Q: The target is a nuclear pore complex subunit from Bacteroidota, possibly a single domain: MKELKIESTPRTPFLHFDPNTGRLEMKGRSTPDNALGFFKKLFEWLAEYKLYPNKETALHIQLEYFNTSSSKCLFDIFKTLIELNGEKSKVSVVWYYNGEDDDMKETGDDYKSMINLPFTMVNTAEE

The starting minibinder is: PPKPTPEQAAAEAEQRRRRMDLIRSLLGIYNAVREAGLRAIAEGLLTPEQRRAIKDLLDGIRAVMSDLFEIYMQEKAIAAAQ

Predicted structure:
């Protein structure tokens, strides 16, 4: 299947989901007026990917900011990844945050406390 | 609108913690139902009607969790702006 690659806009993040490596990347800002509309492509891609996933799948999230409707979509993405996790694919999440950004760190901790997957917090400001 | 008192802010924070605890409890129920449903399907124990009912239940729980989480994030954003 083809990779999903979407360039960022002022209101939407960069997406690069590579089925051959299992690296799924989201980076930038997510403040779309229609979060469901933007994330629909991602959910459709994941539905196909789940049929023949890579043996390892890692979602890398490095968001500077996202609105609450995007946070709901992101929560749904994590639940989809929980469903994917199993014999076909070992799934993990990596959450990047700037250590000076208490809100983004707290939000990552919120997701980590709810998501039953390996979930690694990475502080980008230390290096 | 006036800023909350320390007591009001503490109560609001406690409400947010309870909402998160509810979301976690619902996720536990969701996972348990999903695992049981998948096992029953694998063992050939469910009619098409029963599979549909389980799917509808899981979809409902998932939707409630997502809506509650959005409310939690909205409340957190309001508190941070104060």
């Amino acid at each position: 299947m083809k990779e999903l690659k979407i360039e960022s806009t002022p209101r939407t993040p960069f997406l690069h989901f590579d089925p051959n490596t299992g690296r799924l990347e989201m980076k930038g800002r997510s403040t779309p007026d229609n979060a469901l509309g933007f994330f629909k492509k991602l959910f459709e891609w994941l539905a196909e990917y789940k049929l023949y996933p890579n043996k390892e799948t890692a979602l890398h999230i490095q968001l500077e900011y996202f609105n609450t409707s995007s946070s709901k979509c992101l929560f749904d993405i994590f639940k989809t990844l929980i469903e994917l996790n199993g014999e076909k694919s070992k799934v993990s999440v990596v959450w990047y945050y700037n250590g000076e950004d208490d809100d983004m760190k707290e939000t990552g901790d919120d997701y980590k406390s709810m998501i039953n997957l390996p979930f690694t917090m990475v502080n980008t400001a230390e290096e | 609108p006036p800023k909350p008192t320390p007591e009001q802010a503490a109560a609001e924070a406690e409400q947010r913690r309870r909402r998160m605890d509810l979301i976690r409890s619902l996720l536990g129920i969701y996972n348990a139902v999903r695992e049981a449903g998948l096992r029953a399907i694998a063992e050939g124990l469910l009619t098409p009607e029963q599979r549909r009912a389980i799917k509808d239940l899981l979809d409902g729980i998932r939707a409630v969790m997502s809506d509650l989480f959005e409310i939690y994030m909205q409340e957190k954003a309001i508190a941070a702006a104060q």

Where do they meet?

A: Two binder helices cover a mostly helical site, where the target's F75, Y111 and M114 are flanked by its charged K72, D76, K79, E83 and D110. All structures and outcomes here are model predictions, not measurements. Each trial edits the binder's parent sequence, meaning the best design so far, and is compared with it.

Q: What does Y72->Q do in the second helix?

A: It brings a large predicted loss. The tyrosine rests against target D110 and hydrogen-bonds to it. With glutamine the binder cannot be placed reliably, suggesting that a polar group alone cannot replace the ring.

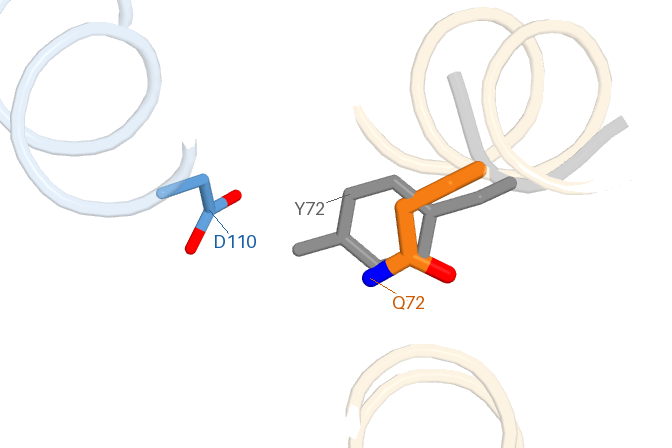
Y72->Q near target D110, with the old side chain gray, the new one orange and target residues blue. Dashes in these pictures mark polar contacts in a single prediction; the text follows the consensus of the predictions, so the two can differ.

Q: And E70->V, on the same helix?

A: The modelled interaction gets weaker. Glutamate touches target T68 and forms a salt bridge with target K72. Valine cannot pair charges, though its own contacts are uncertain.

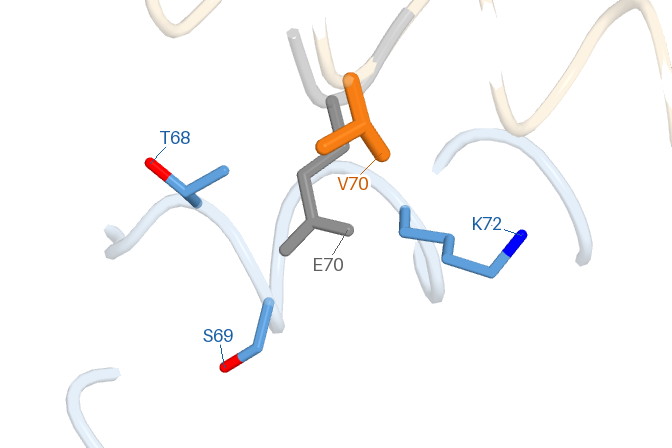
E70->V beside target T68, S69 and K72.

Q: What about reversing a charge with K76->E?

A: That is predicted to destabilize the complex greatly. This second-helix lysine hydrogen-bonds to target T107 and pairs with target D110. No dependable arrangement emerges for glutamate, which that aspartate would probably repel.

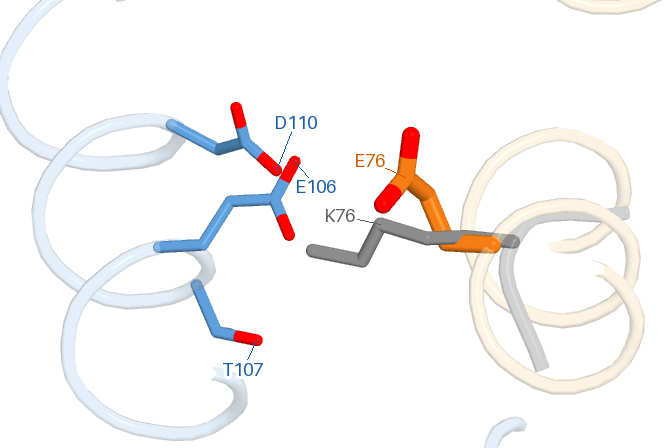
K76->E overlaid on the parent sequence's pose, with target E106, T107 and D110.

Q: How does S66->M + F69->Y fare?

A: It is far less likely to bind, by the model. Midway along the second helix, S66 hydrogen-bonds to target D76 and K79, while F69 nestles among target S71, F75, Y111 and M114. The variant's placement is unclear, and neither edit can be blamed alone.

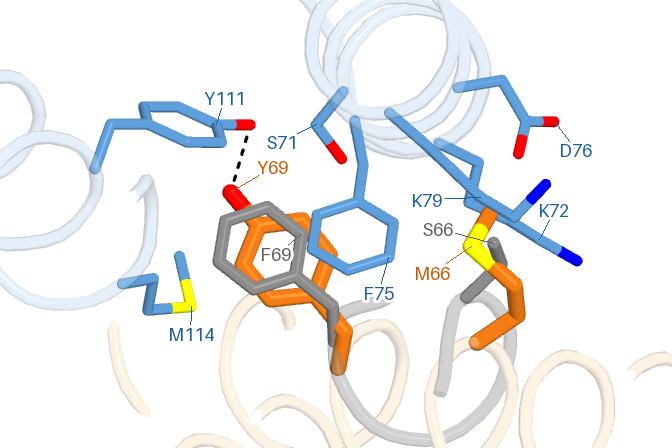
S66->M + F69->Y among target residues including F75, D76, K79 and Y111.

Q: What happens with Y72->K?

A: The result is far inferior by the score. Lysine could in principle pair with target D110, the tyrosine's partner, but no trustworthy pose supports that. As with glutamine, the missing ring may be the cost.

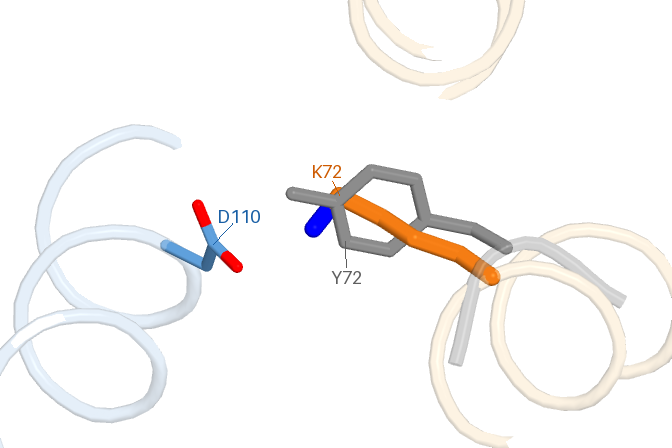
Y72->K overlaid on the parent sequence's pose, with target D110.

Q: And E70->N?

A: The predicted loss is large, and the new contacts are unresolved. Asparagine is shorter than glutamate and neutral, so it may give up the reach to target K72 that this parent sequence uses.

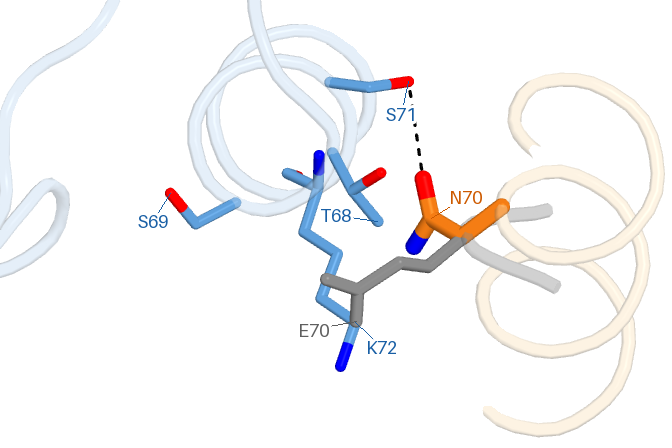
E70->N with target T68, S69, S71 and K72.

Q: In the first helix, what does R34->N do?

A: It makes the design less likely to bind, by the model. Arginine lies against target E83 and hydrogen-bonds to its backbone. Asparagine only grazes that residue, presumably because it is shorter.

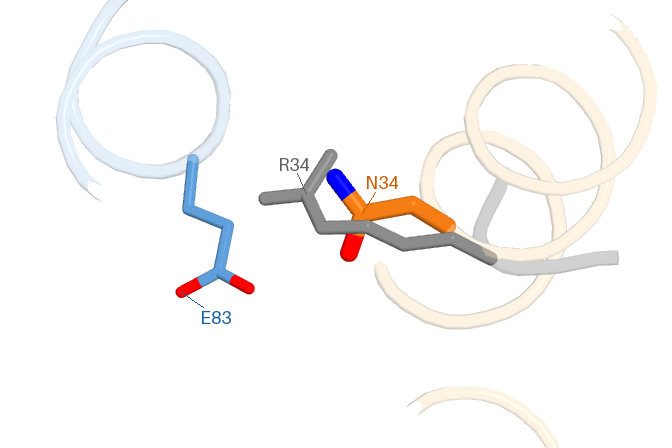
R34->N next to target E83.

Q: What comes of K76->G?

A: The modelled interaction gets much weaker, with no settled pose. Glycine has no side chain to reach target T107 or D110, and it may also loosen the helix.

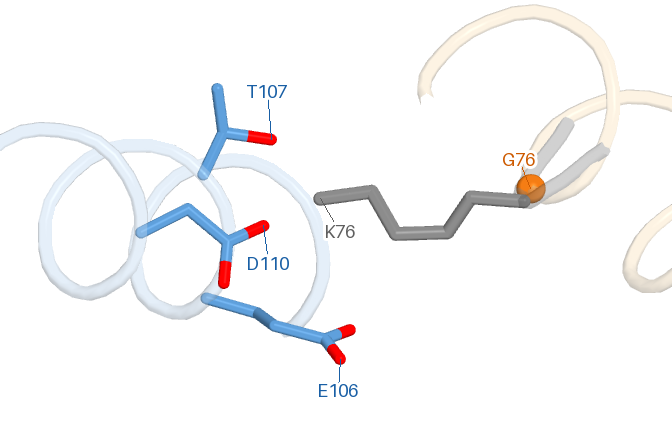
K76->G overlaid on the parent sequence's pose, with target E106, T107 and D110.

Q: How about M20->V in the first helix?

A: It is about level by the score, so methionine stays. Valine keeps the contacts with target D110 and M114 and adds target S113. Elsewhere, packing is gained and hydrogen bonds are lost, which may balance out.

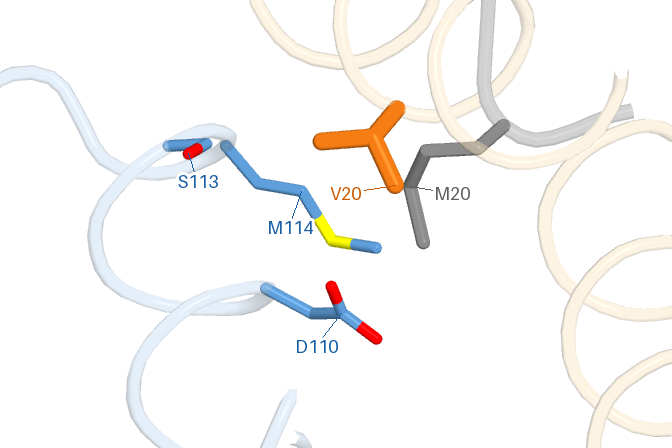
M20->V with target D110, S113 and M114.

Q: And K76->L?

A: It is predicted to destabilize the complex severely, leaving the binder's position uncertain. Leucine suits a helix, so the likelier problem is losing lysine's polar links to target T107 and D110.

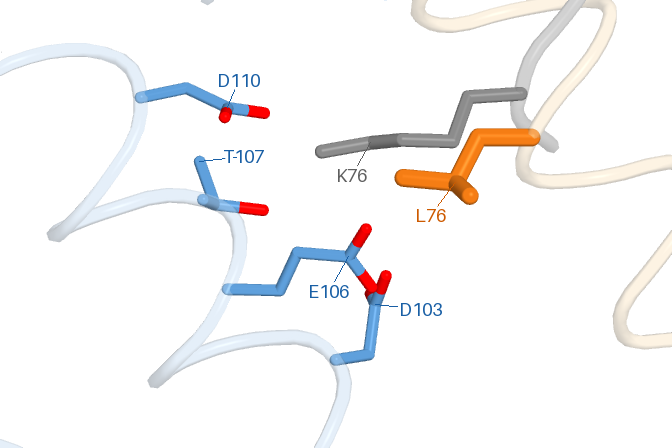
K76->L near target D103, E106, T107 and D110.

Q: What does M20->L change?

A: The prediction hardly moves, and the parent sequence stands. Leucine touches target M114 but no longer target D110. This position seems to accept several hydrophobic shapes.

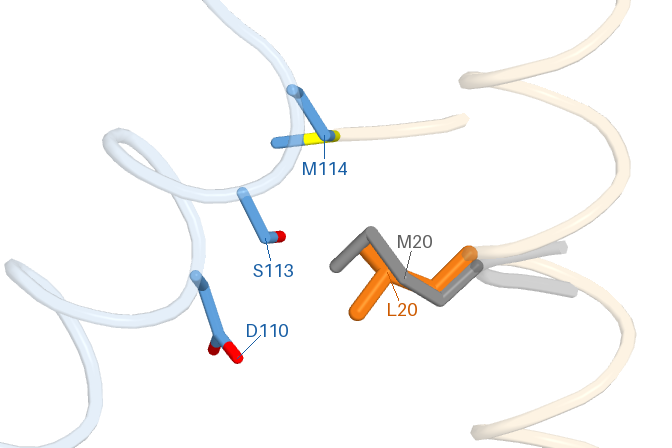
M20->L beside target D110, S113 and M114.

Q: What about F69->W + A80->R?

A: The pair gives a predicted gain, and both edits are carried forward. Tryptophan keeps phenylalanine's contacts, reaches target D110 and hydrogen-bonds to target Y111. Near the second helix's end, where alanine has no lasting contact, arginine forms salt bridges with target D103 and E106 and a hydrogen bond with target T107. Either edit, or both, could be responsible.

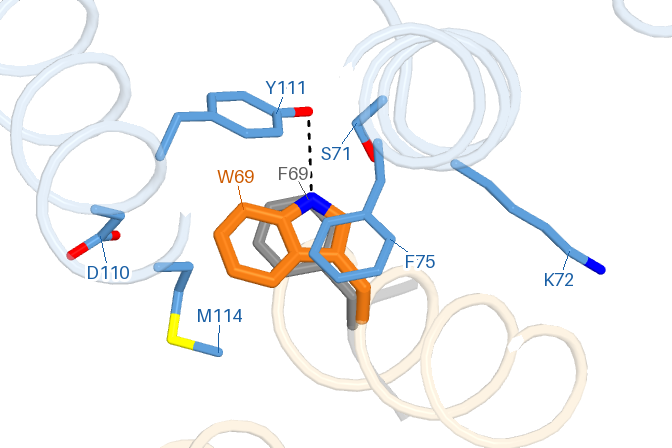
F69->W among target residues including F75, D110, Y111 and M114.

Q: On that parent sequence, how does E70->T do?

A: It is much less likely to bind, by the model. Threonine still touches target T68 but loses both packing and charge pairing with target K72, again suggesting that reach matters. Binder K76 also loses a salt bridge to target E106.

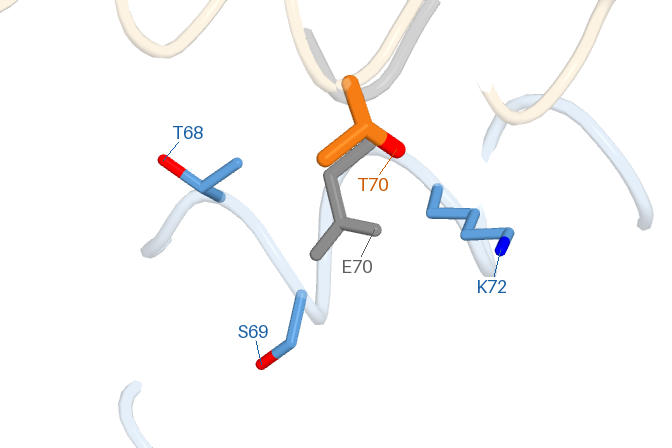
E70->T with target T68, S69 and K72.

Q: And R62->W in the second helix?

A: This edit is predicted to stabilize the complex greatly, and it joins the parent sequence. Arginine pairs with target D76 and E83 but also lies against the positive target K79. Tryptophan fits against target F75, K79 and I82 while hydrogen-bonding to target D76, and binder D59 gains a salt bridge to target K79. Covering that nonpolar surface plausibly outweighs the lost charge pairs.

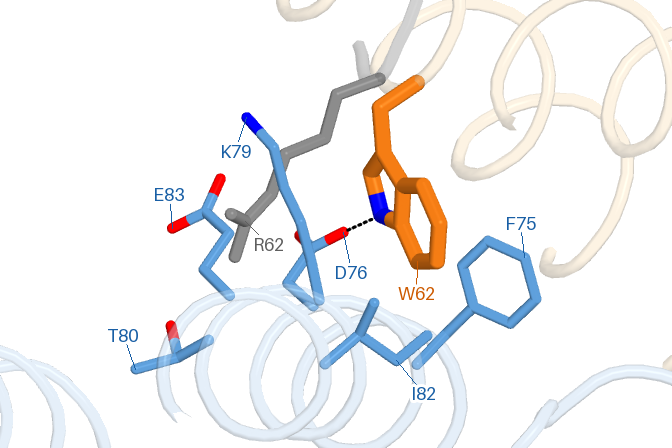
R62->W with target F75, D76, K79, T80, I82 and E83.

Q: What is the outcome of R34->I + M73->Y?

A: It is inferior by the score, so neither is kept. Isoleucine loses arginine's hydrogen bond, now made to the backbone of target I82. On the second helix, tyrosine retains methionine's contacts with target T68 and S71 and adds target F66 and T107, while binder Q74 leaves target T68. The two effects cannot be separated, though the earlier R34->N result makes position 34 a suspect.

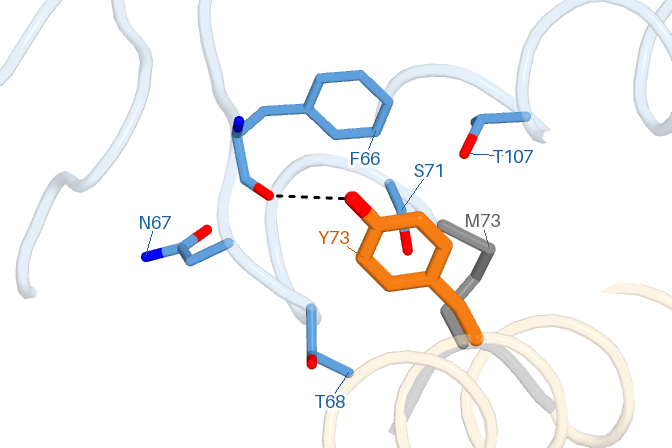
M73->Y with target F66, N67, T68, S71 and T107.

Q: How about E70->K + R80->V?

A: The modelled interaction is about as strong as before, and the parent sequence is unchanged. Glutamate by now only rests against target T68 and K72, and lysine keeps the K72 contact. Valine touches target D103 but gives up arginine's salt bridges and hydrogen bonds. Unless the edits offset each other, length may matter more than charge at position 70, and R80 may be dispensable.

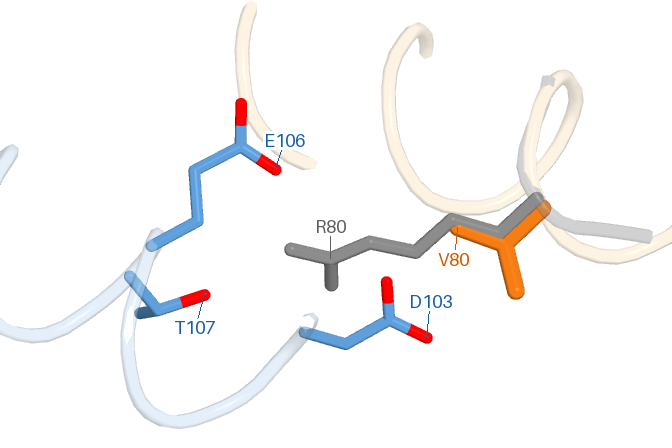
R80->V near target D103, E106 and T107.

Q: What does M65->A do in the second helix?

A: It is superior by the score and is kept. Alanine, like methionine, touches target F75, and binder I23 and L27 now reach that ring too. The smaller side chain probably makes room for the first helix, although binder R80 loses hydrogen bonds.

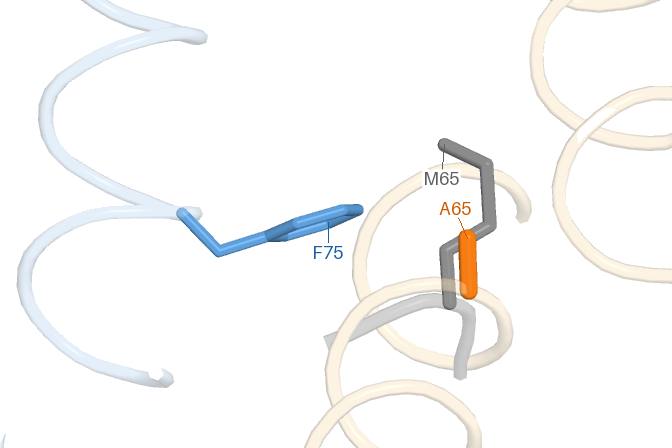
M65->A beside target F75.

Q: Which design comes out best overall?

A: The one carrying R62->W + M65->A + F69->W + A80->R, which is far more likely to bind than the start, by the model, and has a confidently predicted interface: PPKPTPEQAAAEAEQRRRRMDLIRSLLGIYNAVREAGLRAIAEGLLTPEQRRAIKDLLDGIWAVASDLWEIYMQEKAIARAQ

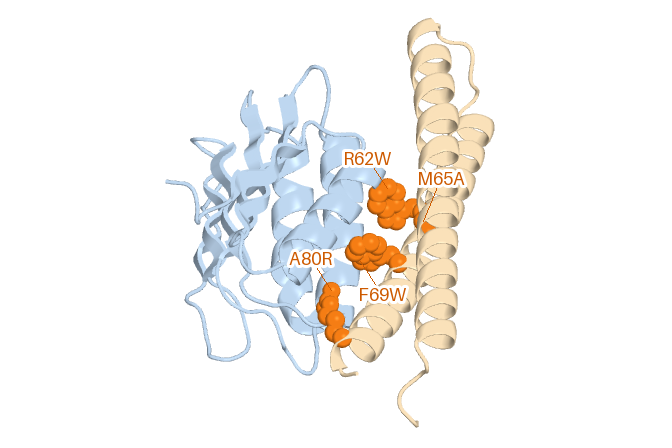
The whole final complex, with the target pale blue, the binder pale orange and side chains changed from the start as orange spheres.

Q: So what does this target want from a binder?

A: The predictions favor large aromatics at binder positions 62 and 69, covering the target's F75, I82, Y111 and M114, although W69 is never tested alone. They also favor a small residue at 65, with binder I23 and L27 closing in on target F75.

Around that core, they favor tyrosine at 72 and lysine at 76 facing target D110, arginine at 34 reaching the target backbone, and a long side chain at 70 against target K72. Position 20 tolerates other hydrophobic residues, and the need for arginine at 80 is unproven. They disfavor acidic or neutral replacements at 76, losing the ring at 72, shorter side chains at 34 or 70, and the combination S66->M + F69->Y.